# Fitting a helical minibinder to a UrcA family protein

How do you bind a surface that is part oily, part polar and dotted with negative charge? This site on a UrcA family protein from Methylobacterium mixes nonpolar side chains with acidic ones and many threonines, which carry both a methyl and a hydroxyl. Covering nonpolar atoms is usually favorable, but polar groups that lose their water need new partners.

The target sequence is: MRCALAYAVAGSALAVISARADEQLPTINGTAYCTTTAELVDDEAFGRQCLDSEAKAEGHVRALWAETPDSVRTACVRELMLVTPSYQTLSTCMSTMVGDMWMSGELKVVPR

The starting binder, 68 residues long, is: SEKERKAAIEAMESLLSRPVETKEDAKKTIKEIARLLAEVEATGDELLYQYLDRDYILYLDKQIKKFN

This is the structural model for those sequences.
């Protein structure tokens, strides 16, 4: 165990450091997104619903980020940068891409 | 049912293809899409809901860039 622990720790530390350096969850101003949407629709109730959805989406994204495949993280962050950013956009991208990968057999872990 | 799924998809396609020239056009259409999504969500067809919700998010972004 002590010798095996030394091997595992060294290998694990290198793998962990490399993985985390590349896939940080972006910071998103969901309030700004919902304010813009509410102004477009001229409807305060619509804005309140947007904020509730944004909060739920943020929770979903934060809960699943570490388990989300690197290819999905990268693709969805790229899509997010092409639109007005929101956690709802990121959440929907993550869910649909993971679902597509599972349905095609590219991902063996059942999406959450 | 499949008939209901097809009707919802066709309704969304119709809404997304509607000409939008003024901010009022966009406002009206956004509200109609939100109502359609609420109806689909109520059916429990989660896959259809996610499919249409992604279309809605892209449509919203387009209108935000056009009118804001």
């Amino acid at each position: 165990m002590r010798c095996a622990l030394a091997y595992a720790v060294a290998g694990s530390a290198l793998a962990v450091i490399s993985a985390r350096a590349d896939e940080q969850l972006p910071t998103i101003n969901g309030t700004a997104y919902c304010t813009t949407t509410a102004e477009l629709v001229d409807d305060e109730a619509f804005g309140r619903q947007c904020l509730d959805s944004e909060a739920k989406a943020e929770g979903h994204v934060r809960a699943l980020w570490a388990e989300t495949p690197d290819s999905v993280r990268t693709a969805c962050v790229r899509e997010l940068m092409l639109v007005t950013p929101s956690y709802q956009t990121l959440s929907t991208c993550m869910s649909t891409m993971v679902g597509d990968m599972w349905m095609s057999g590219e991902l063996k872990v059942v999406p959450r | 049912s499949e008939k209901e799924r097809k009707a919802a998809i066709e309704a969304m396609e119709s809404l997304l293809s509607r000409p939008v020239e003024t901010k009022e056009d966009a406002k009206k259409t956004i509200k109609e899409i939100a109502r359609l999504l609420a109806e689909v969500e109520a059916t429990g067809d989660e896959l259809l809901y996610q499919y249409l919700d992604r279309d809605y998010i892209l449509y919203l972004d387009k209108q935000i860039k056009k009118f804001n």

All structures and binding changes here are computed, not measured in the lab. Each mutant is made from the best design so far, called the parent, and compared with it. Mutations are always in the binder.

## The threonine-rich face

What happens to binding if we go with L to I at position 60? Nothing much, according to the prediction. In binder helix 3, either isomer rests against target T37. Nearby, binder D53 trades its hydrogen bond to target T92 for simple contact. Moving the side chain's branch point seems to matter little, and the parent stays.

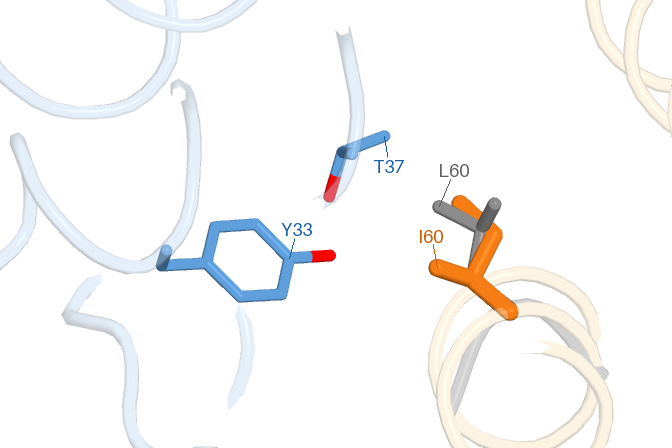
L to I at position 60 near target Y33 and T37, with the old side chain gray, the new one orange and target residues blue. In every panel, a dashed line is a polar contact in that particular model; only those that persist from model to model count as bonds in the text.

If you tried I to N at position 30, I to A at 57 and D to V at 61, what would you anticipate? Predicted binding declines steeply. In the parent, I30 in helix 2 nestles against target L40, V41 and F46. In helix 3, I57 meets target T89 and T92, while D61 touches target V83 and hydrogen bonds to T84. The mutant cannot be placed reliably, so its contacts are unknown. Removing both nonpolar bulk and a polar anchor is a plausible cause, though no single mutation can be blamed.

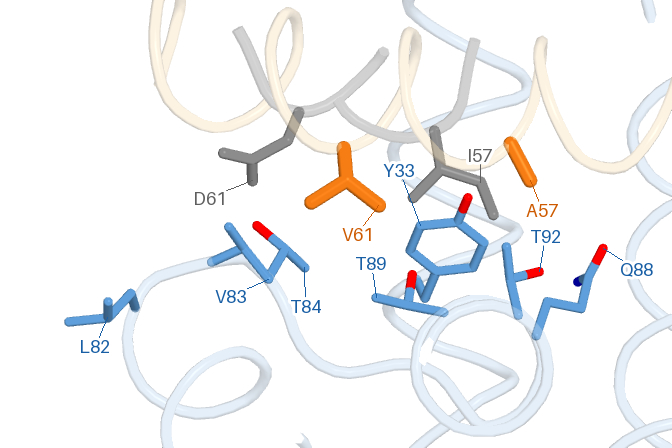
D to V at position 61 and I to A at 57, with target V83, T84, T89 and T92.

Does D to K at position 53 bring stronger binding than the parent's? Yes, the modelled binding is far stronger. The aspartate in helix 3 hydrogen bonds to target T92. Lysine lies along target T92 and Q88 and hydrogen bonds to the glutamine. Its longer chain probably helps by offering both a surface for contact and a donor at the tip. This mutant becomes the parent.

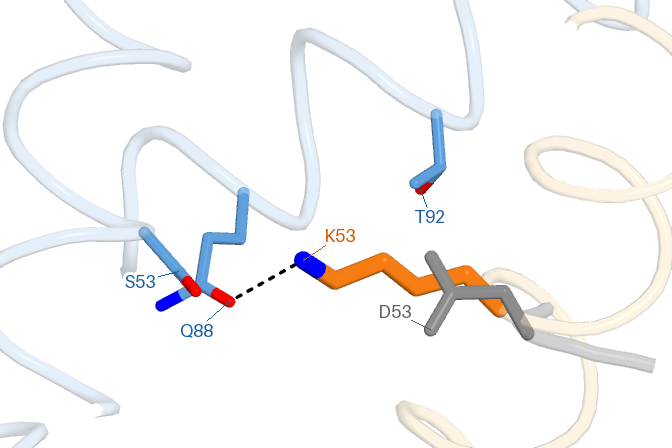
D to K at position 53, with target Q88 and T92.

## The nonpolar patch and the surface around target T96

Do I to E at position 30, K to I at 53 and F to R at 67 improve complementarity? No, computed binding is much worse. Binder E30 keeps only F46 from the target's nonpolar patch and brings its negative charge close to target D43. Binder I53 still meets target T92 but gives up Q88. In helix 3, R67 leans on target L40, which the phenylalanine only grazes. Charge repulsion and the lost hydrogen bond are both likely costs, and the parent stands.

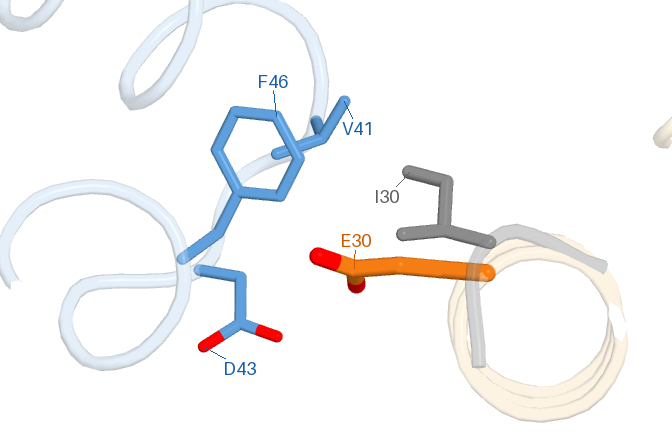
I to E at position 30 near target V41, D43 and F46, with the old binder laid onto the new pose.

How does a mutant with Y to S at position 51, R to T at 54 and D to W at 61 compare with the parent? Its expected affinity falls far short. Along the parent's helix 3, Y51 covers target T96, D100 and M103 and hydrogen bonds to D100, R54 forms a salt bridge with target E79, and D61 holds target T84.

The mutant sits differently on the target. Its S51 only brushes target Q49, T54 has no lasting partner, and W61 lies among target L64, S95, V98 and P111. Losing those polar links together may leave too little to fix the original orientation. None of these mutations is kept.

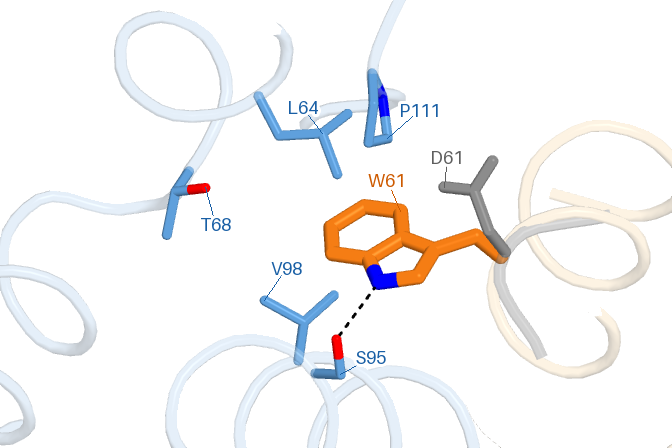
D to W at position 61 near target L64, S95, V98 and P111, with the old binder laid onto the new pose.

What happens with I to M at position 30? Binding is predicted to weaken, so isoleucine stays. Methionine still reaches target L40 and V41 but loses F46. Because this mutation comes alone, it suggests that being nonpolar is not enough here: isoleucine's compact, branched shape seems to suit the patch better than a flexible chain.

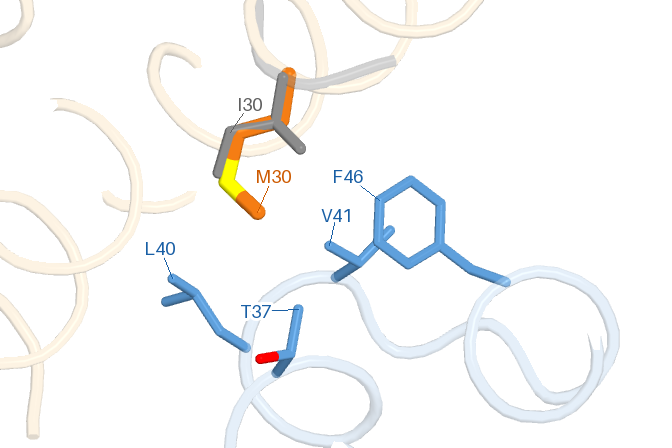
I to M at position 30, with target L40, V41 and F46.

What would you expect from K to A at position 23, E to T at 41 and Y to R at 51? The computed result is a large decline, and the parent remains. In helix 2, A23 loses the lysine's contact with target L40, while position 41 has no stable contact before or after. Binder R51 merely skims target T96, giving up the tyrosine's hold on target D100 and M103. Arginine might seem a natural partner for an aspartate, but a ring with a hydroxyl may fit this surface better. The other mutations could share the blame.

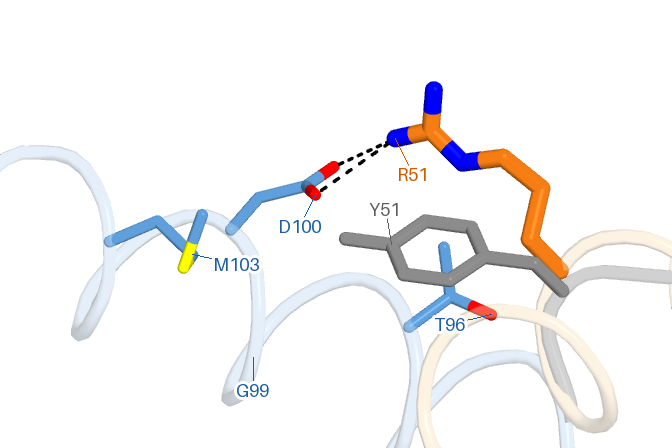
Y to R at position 51, with target T96, D100 and M103.

## Around target E79, L40 and S95

Does R to H at position 54 strengthen binding? Yes, predicted binding improves. Arginine forms a salt bridge with target E79, touches C93 and hydrogen bonds to T96. Histidine instead hydrogen bonds to target E79 and settles against E79, T92 and C93. A compact ring that keeps a polar link may be worth more here than a salt bridge from a flexible chain. H54 is carried forward.

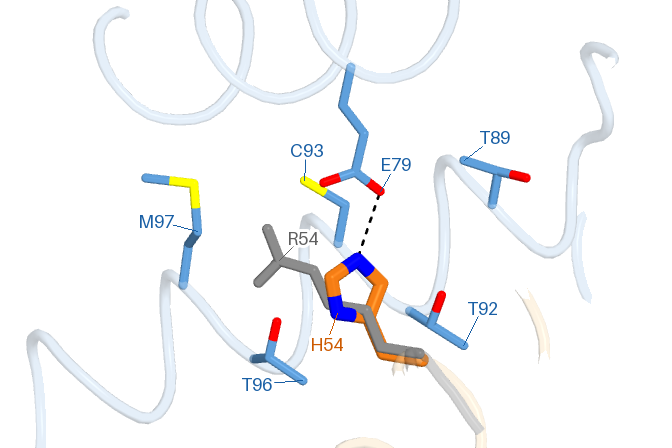
R to H at position 54, with target E79, T92, C93 and T96.

Does K to R at position 23 improve the fit? No, modelled binding is essentially unchanged. Lysine rests on target L40, whereas arginine hydrogen bonds to that residue's backbone. The exchange appears to be an even one, and the parent keeps its lysine.

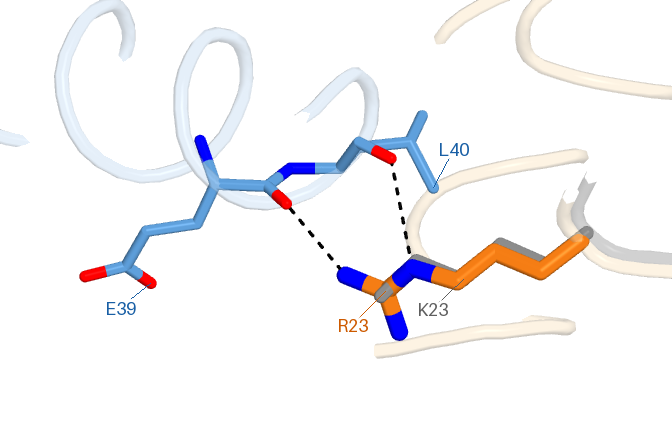
K to R at position 23, with target E39 and L40.

How does Y to F at position 56 compare with the parent? It matches closely in predicted affinity. The tyrosine in helix 3 hardly reaches target F46. Phenylalanine makes fuller contact, but binder A34 loses its own contact with that ring. Gain and loss may cancel, and the mutation is not adopted.

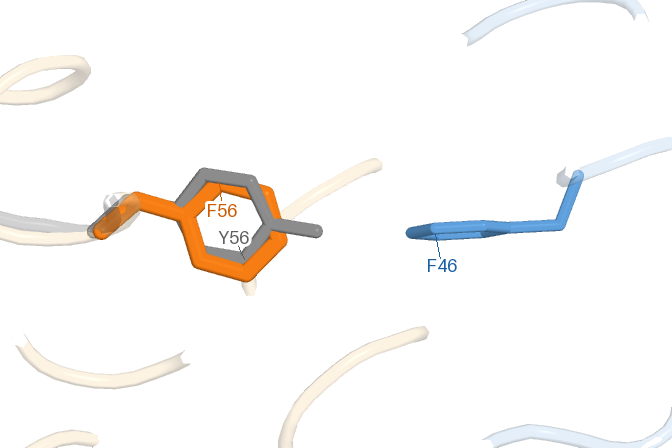
Y to F at position 56, with target F46.

What does K to R at position 27 do to binding? The prediction stays roughly level. This helix 2 residue touches target V41 either way, and arginine adds a hydrogen bond to the backbone of target L40. Such a bond may do little more than replace one to water. The parent is unchanged.

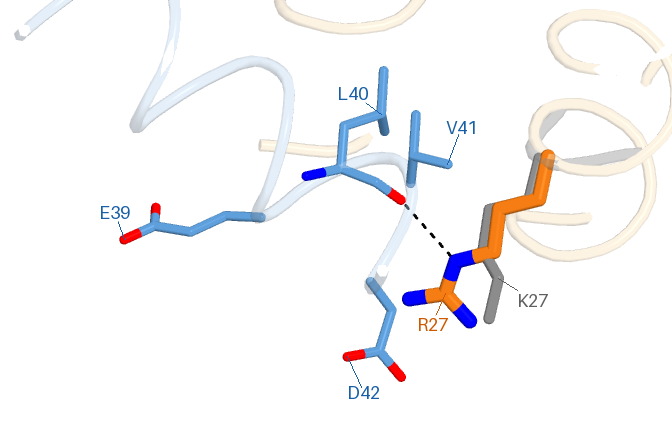
K to R at position 27, with target L40 and V41.

If you combined K to R at position 23, L to Y at 58 and N to L at 68, what would you anticipate? There is essentially no computed change. Binder R23 hydrogen bonds to the backbone of target E39 and L40. In helix 3, Y58 turns marginal contact with target E79 and V83 into closer packing and hydrogen bonds to E79. In the terminal loop, L68 lies against target E39 and L40, where asparagine only grazes T36 and L40. The added contacts do not explain the flat result, and the parent stays.

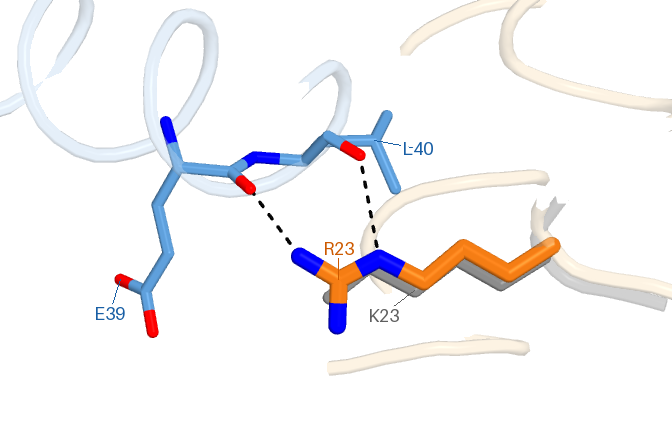
K to R at position 23 in the combined mutant, with target E39 and L40.

Does Q to W at position 50 bring stronger binding? No, binding is expected to weaken. Both side chains reach from helix 3 to target S95. With tryptophan, binder L47 gains contact with target M103, but binder K53 no longer lies against target Q88, nor binder H54 against target C93. The bulky ring may nudge its neighbors out of place. Glutamine is retained.

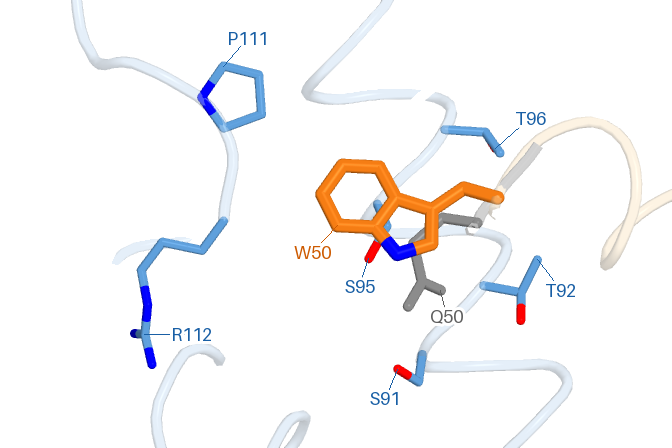
Q to W at position 50, with target S91, T92, S95 and T96.

## The surfaces near target T36 and T84

Do K to R at position 23, K to Y at 31 and I to K at 64 improve complementarity? Yes, modelled binding improves. Binder R23 again bonds to the backbone of target E39 and L40. In helix 2, Y31 replaces a salt bridge to target D43 with a hydrogen bond and leans on target F46. In helix 3, isoleucine at 64 meets only target T36, while lysine stretches across T36, T37 and L40 and hydrogen bonds to the threonines.

Some contacts are lost, including the bond from binder D61 to the side chain of target T84. Since R23 alone makes little difference in the same parent, Y31 or K64 probably contributes, but neither is isolated. All three mutations enter the new parent.

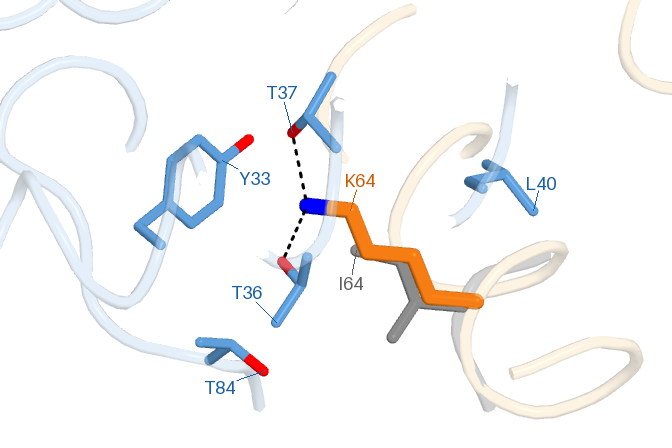
I to K at position 64, with target T36, T37 and L40.

How does a mutant with R to K at position 23, D to A at 61 and K to L at 64 measure up? Its predicted affinity is far below the parent's. Packing persists, with binder K23 on target L40, A61 on target V83 and L64 on target T36 and L40. However, the hydrogen bonds from all these positions vanish, as does the bond between binder K53 and target Q88. Nonpolar contact alone seems a poor substitute here, and the mutant is dropped.

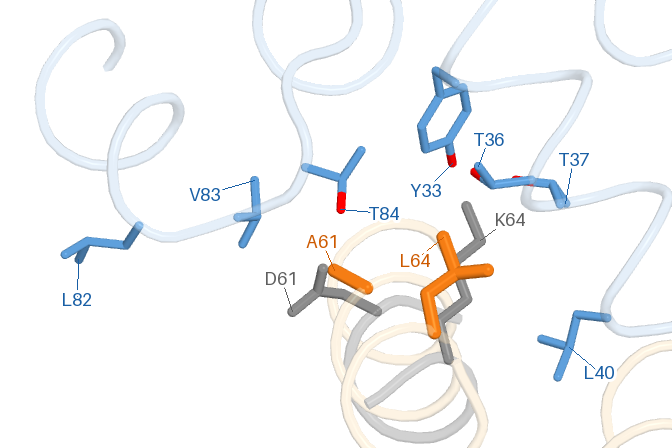
K to L at position 64 and D to A at 61, with target T36, T37, V83 and T84.

What happens if we go with A to M at position 34, L to V at 60 and D to L at 61? Computed binding gets much weaker, so the parent stands. There, A34 in helix 2 touches target F46, L60 lightly brushes target Y33 and L40, and D61 bonds to the backbone of target T84. The mutant has no trustworthy bound arrangement to inspect. Leucine cannot make the aspartate's hydrogen bond, and methionine might crowd target F46, but both explanations are conjecture.

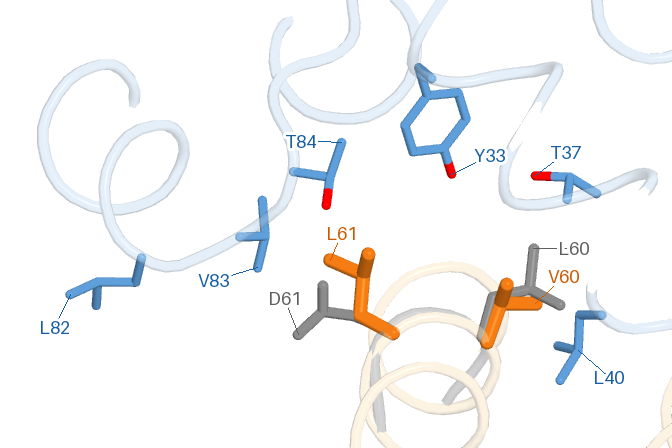
D to L at position 61 and L to V at 60 near target Y33, L40, V83 and T84, with the mutant laid onto the parent's pose.

What would you expect from F to A at position 67? The prediction is a decline, and phenylalanine stays. Its ring covers target L40, which alanine scarcely reaches. Binder N68 also loses its contact with target L40 and its hydrogen bond to the backbone of target T36. The ring probably both shields the leucine and steadies the binder's tail.

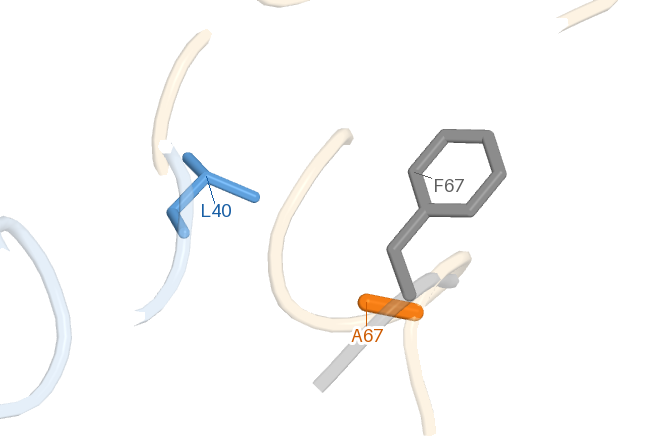
F to A at position 67, with target L40.

## The whole interface

The best design overall is: SEKERKAAIEAMESLLSRPVETREDAKKTIYEIARLLAEVEATGDELLYQYLKHDYILYLDKQKKKFN

It carries K to R at position 23, K to Y at 31, D to K at 53, R to H at 54 and I to K at 64. It is predicted to bind far better than the starting design, and its interface is modelled with confidence.

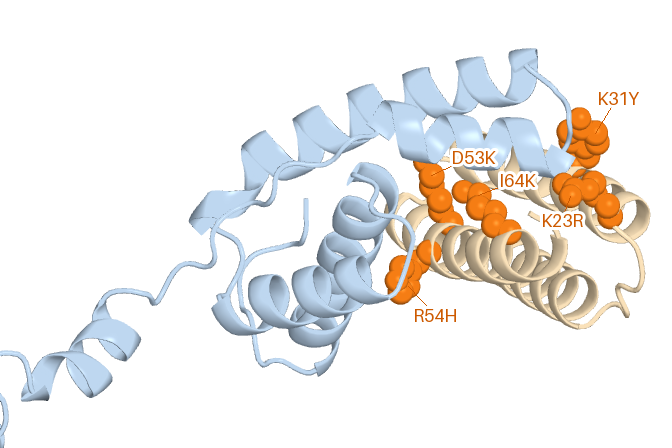
The final complex, with the target pale blue, the binder pale orange and side chains that differ from the start as orange spheres.

At the target's L40, V41 and F46 patch, the predictions favor well-shaped nonpolar side chains: isoleucine at binder position 30 and a large residue such as phenylalanine at 67. Elsewhere they favor side chains that pack and hydrogen bond at once. The clearest cases are lysine at 53, facing target Q88, and histidine at 54, facing target E79. Support for tyrosine at 51 near target D100, lysine at 64 over target T36 and T37, and tyrosine at 31 beside target D43 comes only from combined mutations. The same holds for aspartate at 61 against the backbone of target T84, although every mutant lacking it fares far worse.

The predictions argue against negative charge at position 30, tryptophan's bulk at 50, and trading the polar side chains at 53, 61 and 64 for purely nonpolar ones. Conservative swaps at 23, 27, 56 and 60 offer little by themselves. The favored binder covers the nonpolar patch closely and gives the surrounding polar groups partners they can reach.